# Fitting an antibody to the strands of ribosomal protein bL21

A glutamate projected from a β-strand of the target, large ribosomal subunit protein bL21 of Lactobacillus johnsonii, into the CDR-H2 loop of an antibody Fv. The designs below varied the antibody around this residue and across the neighbouring surface.

Target sequence: MYAVIKTGGKQYKVAKGDSVFVEKLEVKPGDEVTFDEVILVNDGKSTKIGTPVVEGAKVVAKVEKQGKEKKVVTFKYKPKKHSHTKYGHRQPYTKVTIESIEA

Starting antibody: VH: QVQLVQSGAEVKKPGSSVKVSCKASGYSISGSSINWVRQAPGQGLEYLGIIRLVFGTTNYNEKFKGRVTITADKSTSTAYMELSSLRSEDTAVYYCAREKLVIGNIVLKLMVWGQGTMVTVSS VL: DVVMTQSPLSLPVTLGQPASISCRSSQSLVSDDGTTFLYWFQQRPGQSPRRLIYQASKRDSGVPDRFSGSGSGTDFTLKISRVEAEDVGVYYCMQDLHSPNTFGQGTKLEIK

Predicted complex (target, then binder):
């Protein structure tokens, strides 16, 4: 069983027991949170797709920590020119553990 | 609409126990946290503890070490706070407060308070 | 325990004038991710407490915009830009970063 949740403008495929790194939420470790913007639920037999969300579906999670990603240097190749633009940003995230998917 | 209804006022003798209930009217308390706070007459607010209902975990104010127990019955949408070995200084109004963190486009922090339960401890 | 100290403890204010309440904590209320776990509550006479401000500066639903919170670290302020009669009551700050949650002593706001 899995769901697709939307938070912080991004979508995440989640299953019970998963550790997921979502866009930073203003929460603290140990908080229990409910994601109510569930786009899709697959229960192993069928798939419910939201219009725009699956009615009554919720994903419950525990906040594990707040953090930032390791700095990443990225190159993009273009046939005629080489992009050298780099940003030394570490993206803030909230790590959560998925505890249940309620459909 | 969520309402929290607490049990009625109680008069207790020193050394006894009291158990205050907090029922969510018409709604499940699953996915919520229930906080307990008290207020002695003419005094400020004092935190007792919390139960987080997804995992059933509790956290207590160490001041009440061993005397406070917070429980819940999900089937009846009712949380309980039990305070044992009562003393006169435990005379207070006891409040429950439900908090739920809902994540959609924003973090929505929903909080609802019960009406309070007066507990009087006297000889 | 984190000690929360409010000032003043009594605040008489003329209707329509601003009010300001200070709250200081004995430890930082800023978590590792920069979020501040400081809350303001209002308790009107004879009523249960009501949350006004969460995370130092964010108004709870249904709270008039004349209420604003500010501060970081250990020093915080609740401001009412124009006091109205319904603002009478006791105001409490609370921290929710360090166990156990602790409240300030309260500030009684009265109309003079």

The glutamate was target E32. Antibody residues are marked HC (heavy chain) or LC (light chain), and numbering runs sequentially along each chain rather than by an antibody scheme. Binding was never measured; all structures and outcomes here were computed predictions. Each design was built on, and compared with, the best one so far, called the working design.

## The loops facing target E32 and E26

With HC S32I applied, predicted binding to the target was reduced. The CDR-H1 serine had only grazed target E32, and the variant could not be placed reliably on the target. A bulkier side chain may have lacked room, but no contacts were available to confirm this. Serine stayed.

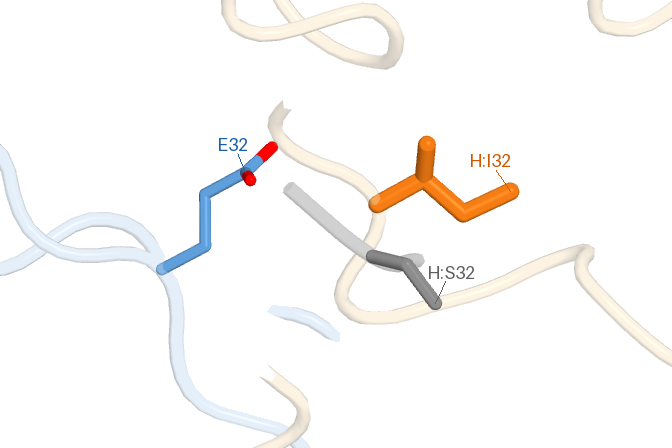
HC S32I beside target E32, with the old side chain in gray, the new one in orange and the target in blue. These views use one predicted model apiece and draw its polar contacts as dashes; only those that persist from model to model count as bonds in the text.

The predicted consequence of HC F55P was weakened binding. The phenylalanine had rested against target E32, K62 and E99, whereas the proline variant yielded no dependable model. Proline removes the aromatic surface and constrains the backbone, and either effect could have unsettled CDR-H2.

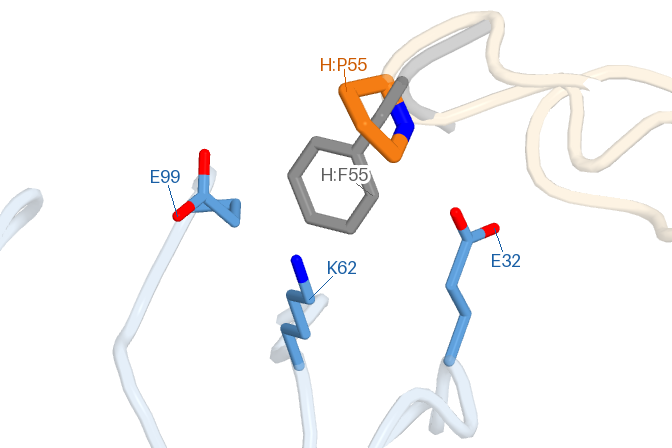
HC F55P laid onto the earlier design's pose, with target E32, K62 and E99.

For the LC K58H variant, the computed strength of binding shrank sharply. The CDR-L2 lysine had formed a salt bridge with target E26, which the shorter, mostly neutral histidine would struggle to reproduce. The variant's placement was uncertain, however, so the cause remained open. The starting antibody was still the working design.

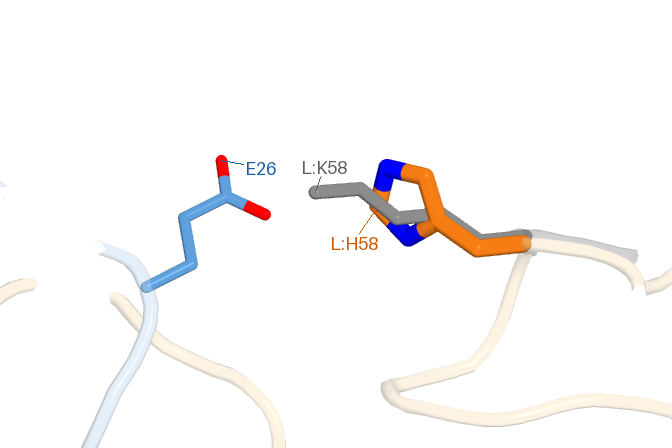
LC K58H laid onto the earlier design's pose, with target E26.

## CDR-L1 and the patch at target Q66

The binder was changed by LC D33F, and what followed for modelled binding was enhancement. The aspartate had touched target K24 and Q66 and hydrogen-bonded to Q66. Phenylalanine kept a backbone hydrogen bond to K24 and lay across Q66 and G67. Glycine leaves the backbone exposed, which plausibly offered the ring a flat surface. This became the working design.

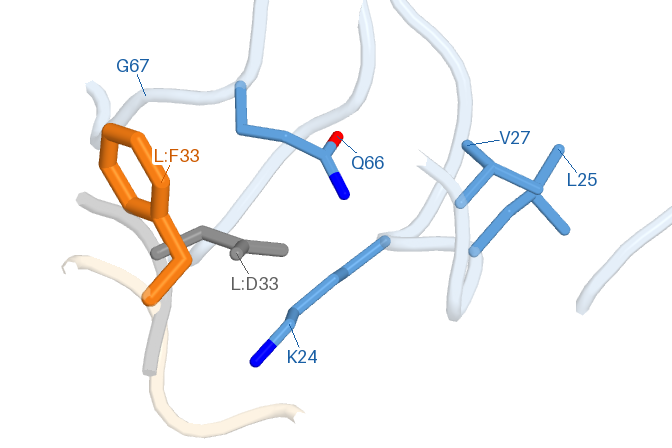
LC D33F with target K24, L25, V27, Q66 and G67.

It seemed that LC F33Q left predicted affinity for the target lower. Glutamine preserved the backbone bond to target K24 and the contact with Q66 but no longer covered G67. A flexible polar chain was apparently a poor replacement for a ring, and phenylalanine was retained.

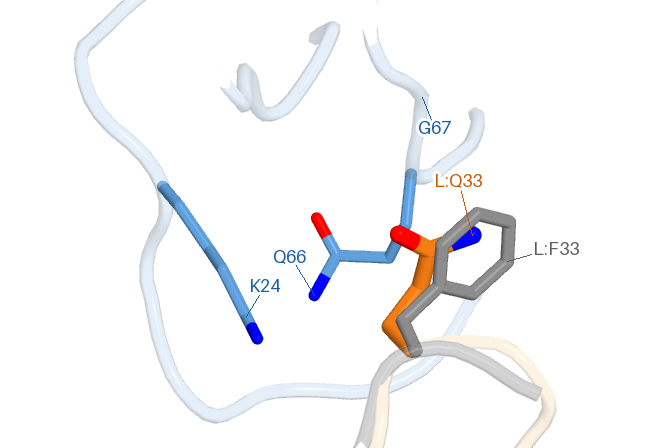
LC F33Q with target K24, Q66 and G67.

## The heavy chain along the E32 strand

With HC L101Y applied, binding was expected to be reduced. This CDR-H3 leucine had paired its backbone with target T34 and leaned on D31 and V33. Tyrosine kept all of that and reached V27, while HC R52 gained contact with target G30. The contacts did not explain the decline, and leucine stayed.

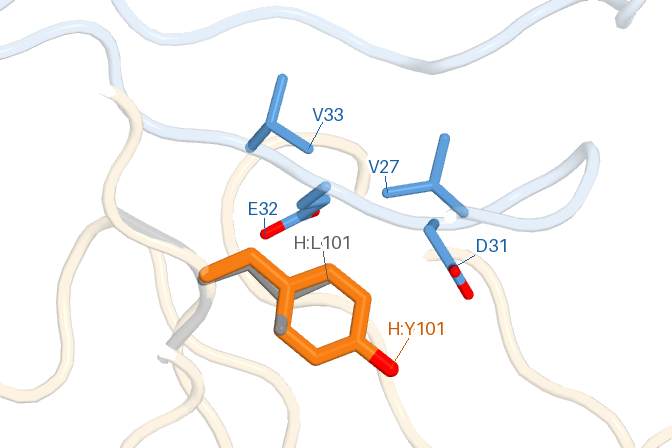
HC L101Y with target V27, D31, E32 and V33.

The consequence of HC V54S was strengthened binding in the prediction. Valine had pressed on target E32 and E99, with a backbone hydrogen bond to E32. Serine gave up E99 but added a side-chain hydrogen bond to E32, and HC R52 settled against target G30. Its smaller size, its hydroxyl or both may have suited this acidic spot. The substitution was carried forward.

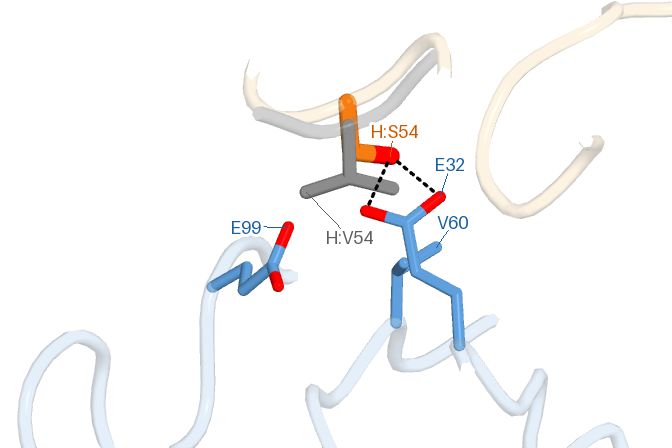
HC V54S with target E32, V60 and E99.

For HC L101Y, now tried alongside HC S54, the modelled strength of binding persisted. Leucine here touched target V33 and paired with T34, and tyrosine again added V27. The earlier penalty thus appeared to depend on the surrounding sequence, though the extra reach helped in neither setting. The working design was unchanged.

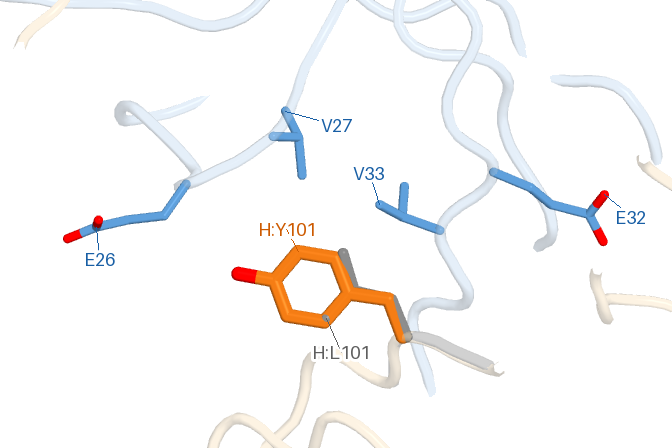
HC L101Y with target E26, V27, E32 and V33.

The binder was changed by HC L101I, and predicted binding improved. Isoleucine held the contact with target V33 and the pairing with T34, and also touched D31. Meanwhile HC R52 lost its salt bridge to D31 and came near the like charge of target K28. β-branched residues favor extended backbones, so better support for the strand pairing may have outweighed those costs. Isoleucine joined the working design.

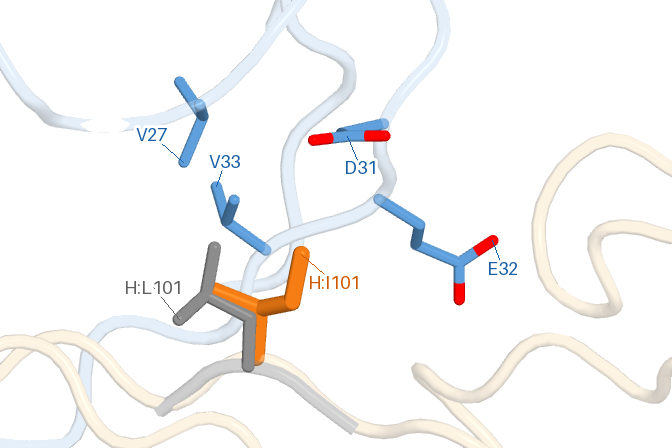
HC L101I with target V27, D31, E32 and V33.

HC L53V appeared to leave computed affinity about where it was. Leucine and valine alike only brushed target E32, suggesting that this side chain contributed little. A hydrogen bond from HC S30 to target E102 disappeared without evident cost. The substitution was not kept.

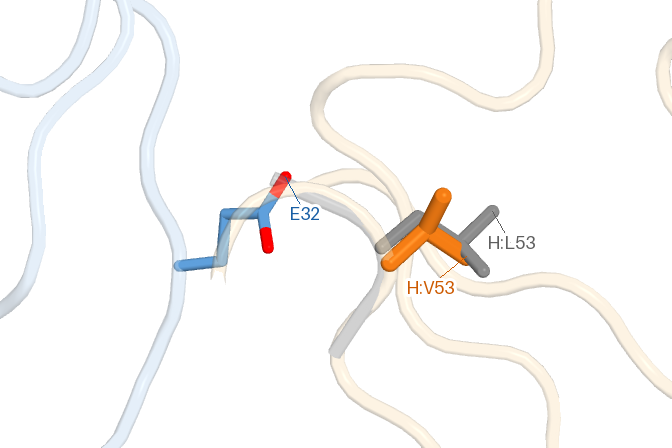
HC L53V beside target E32.

With HC G31Y applied, modelled binding was reduced. Tyrosine retained the glycine's backbone hydrogen bond to target E32, met V60 and E102, and hydrogen-bonded to E102 as HC S30 lost its own bond there. LC Q55 also gained contact with target E26. Despite the added contacts, CDR-H1 may have needed glycine's conformational freedom. Glycine remained.

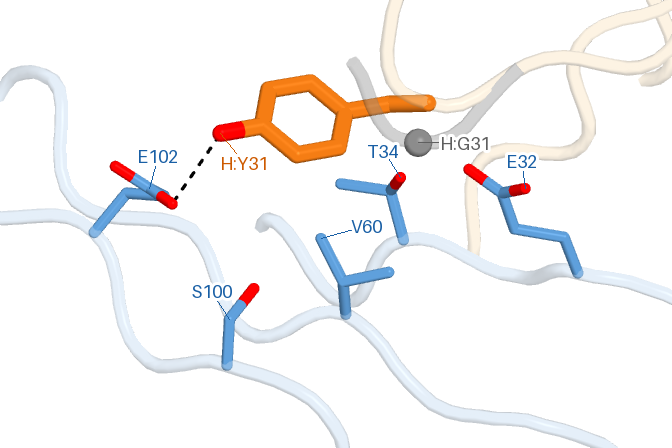
HC G31Y with target E32, T34, V60, S100 and E102.

## The nonpolar surface at target L25, V27 and F35

The computed consequence of LC F37M was weakened binding. The CDR-L1 phenylalanine had covered target V27 and K28, while methionine reached only K28. A broad, rigid ring probably spanned this stretch better than a slender chain, and it stayed in the working design.

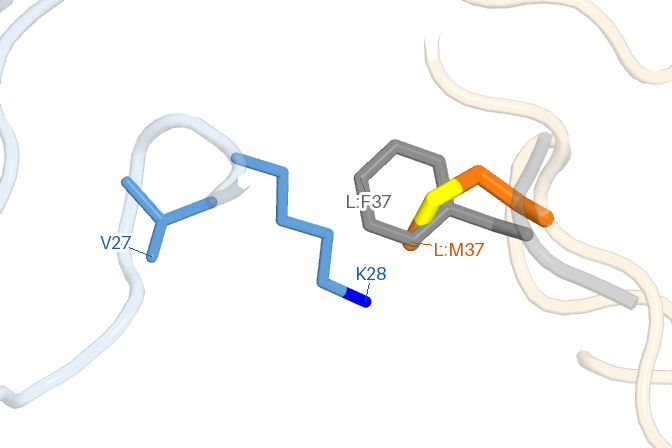
LC F37M with target V27 and K28.

For the variant combining HC L53T and HC I103V, predicted binding held about steady. Threonine made a backbone hydrogen bond to target E32, which leucine had scarcely touched. Valine preserved isoleucine's backbone pairing with target T34 and D36 and its packing against L25 and F35, but not against V33 and T34. HC R52 regained its salt bridge to target D31, and HC S30 lost its bond to target E102. The substitutions could have been individually neutral or have offset each other; neither was adopted.

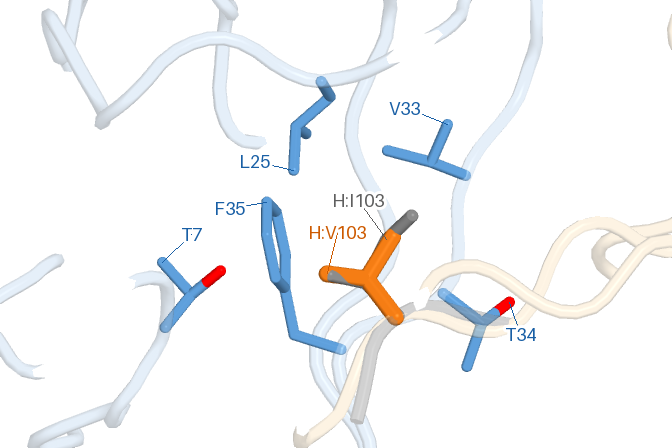
HC I103V with target T7, L25, V33, T34 and F35.

The binder was changed by HC I103H, and what followed for expected binding was impairment. Histidine left isoleucine's nonpolar site, lost the backbone pairing with target T34 and D36, and instead lay against D36 and E37, hydrogen-bonding to D36. The antibody shifted, rearranging contacts in CDR-H1 and CDR-H2. The polar ring apparently could not anchor CDR-H3 in the same way, and isoleucine was kept.

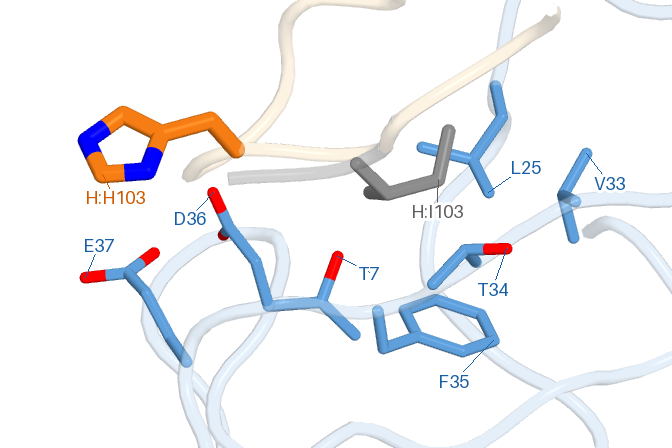
HC I103H with target T7, L25, V33, T34, F35, D36 and E37.

## Across the site from target E99 to Q66

It seemed that HC S54A together with HC K109Y left predicted affinity higher. Alanine lost serine's side-chain hydrogen bond to target E32, kept the backbone bond and packing, and touched E99. In CDR-H3, tyrosine hydrogen-bonded to the backbone of target E26, a residue lysine had hardly reached. LC T35 also bonded to E26, while LC K58 lost its salt bridge there. HC S32 lost a backbone bond to target E32, and HC F55 its packing on that residue. Neither substitution could be credited alone, and both entered the working design.

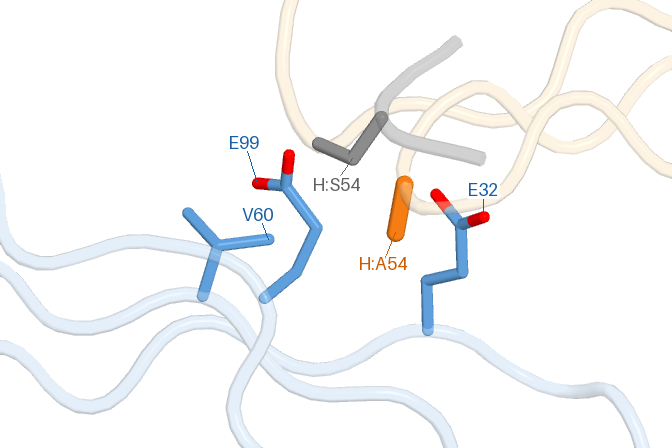
HC S54A with target E32, V60 and E99.

With LC F33Y applied, binding was predicted to be maintained. Both rings covered target Q66 and G67, with the backbone bond to K24 intact. Tyrosine traded contact with K68 for a hydrogen bond to the Q66 backbone, suggesting that the shared ring mattered more than the hydroxyl. Phenylalanine stayed.

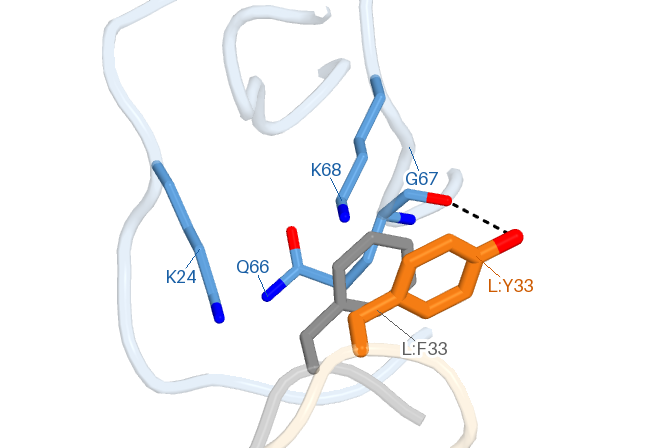
LC F33Y with target K24, Q66, G67 and K68.

## The interface as a whole

The best design overall carried HC V54A, HC L101I, HC K109Y and LC D33F. It was predicted to bind far better than the starting antibody, and its interface was modelled with confidence.

Its sequence: VH: QVQLVQSGAEVKKPGSSVKVSCKASGYSISGSSINWVRQAPGQGLEYLGIIRLAFGTTNYNEKFKGRVTITADKSTSTAYMELSSLRSEDTAVYYCAREKIVIGNIVLYLMVWGQGTMVTVSS VL: DVVMTQSPLSLPVTLGQPASISCRSSQSLVSDFGTTFLYWFQQRPGQSPRRLIYQASKRDSGVPDRFSGSGSGTDFTLKISRVEAEDVGVYYCMQDLHSPNTFGQGTKLEIK

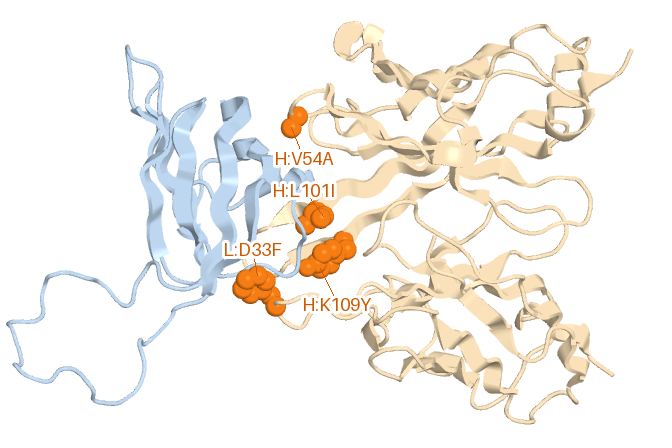
The whole final complex, with the target in pale blue, the antibody in pale orange and side chains that differ from the start as orange spheres.

The predictions favored a binder whose CDR-H3 paired backbone to backbone with target T34 and D36, using β-branched nonpolar residues: HC I101 against target D31 and V33, and HC I103 against L25, V33 and F35. Around target E32, they favored backbone hydrogen bonds from CDR-H2, a small residue at HC 54 and phenylalanine at HC 55.

In the light chain, they favored an aromatic ring at LC 33 over target Q66 and G67, and phenylalanine at LC 37 over V27 and K28. Target E26 was met by hydrogen bonds from LC T35, LC Q55 and HC Y109, although that tyrosine was never tested alone. Lysine was strongly preferred to histidine at LC 58, even though the best design lacked its salt bridge.

The predictions argued against proline at HC 55, histidine at HC 103, flexible replacements for the CDR-L1 rings and added bulk at HC 31 or HC 32. They also gave no reward for tyrosine at HC 101, despite its wider reach across the target.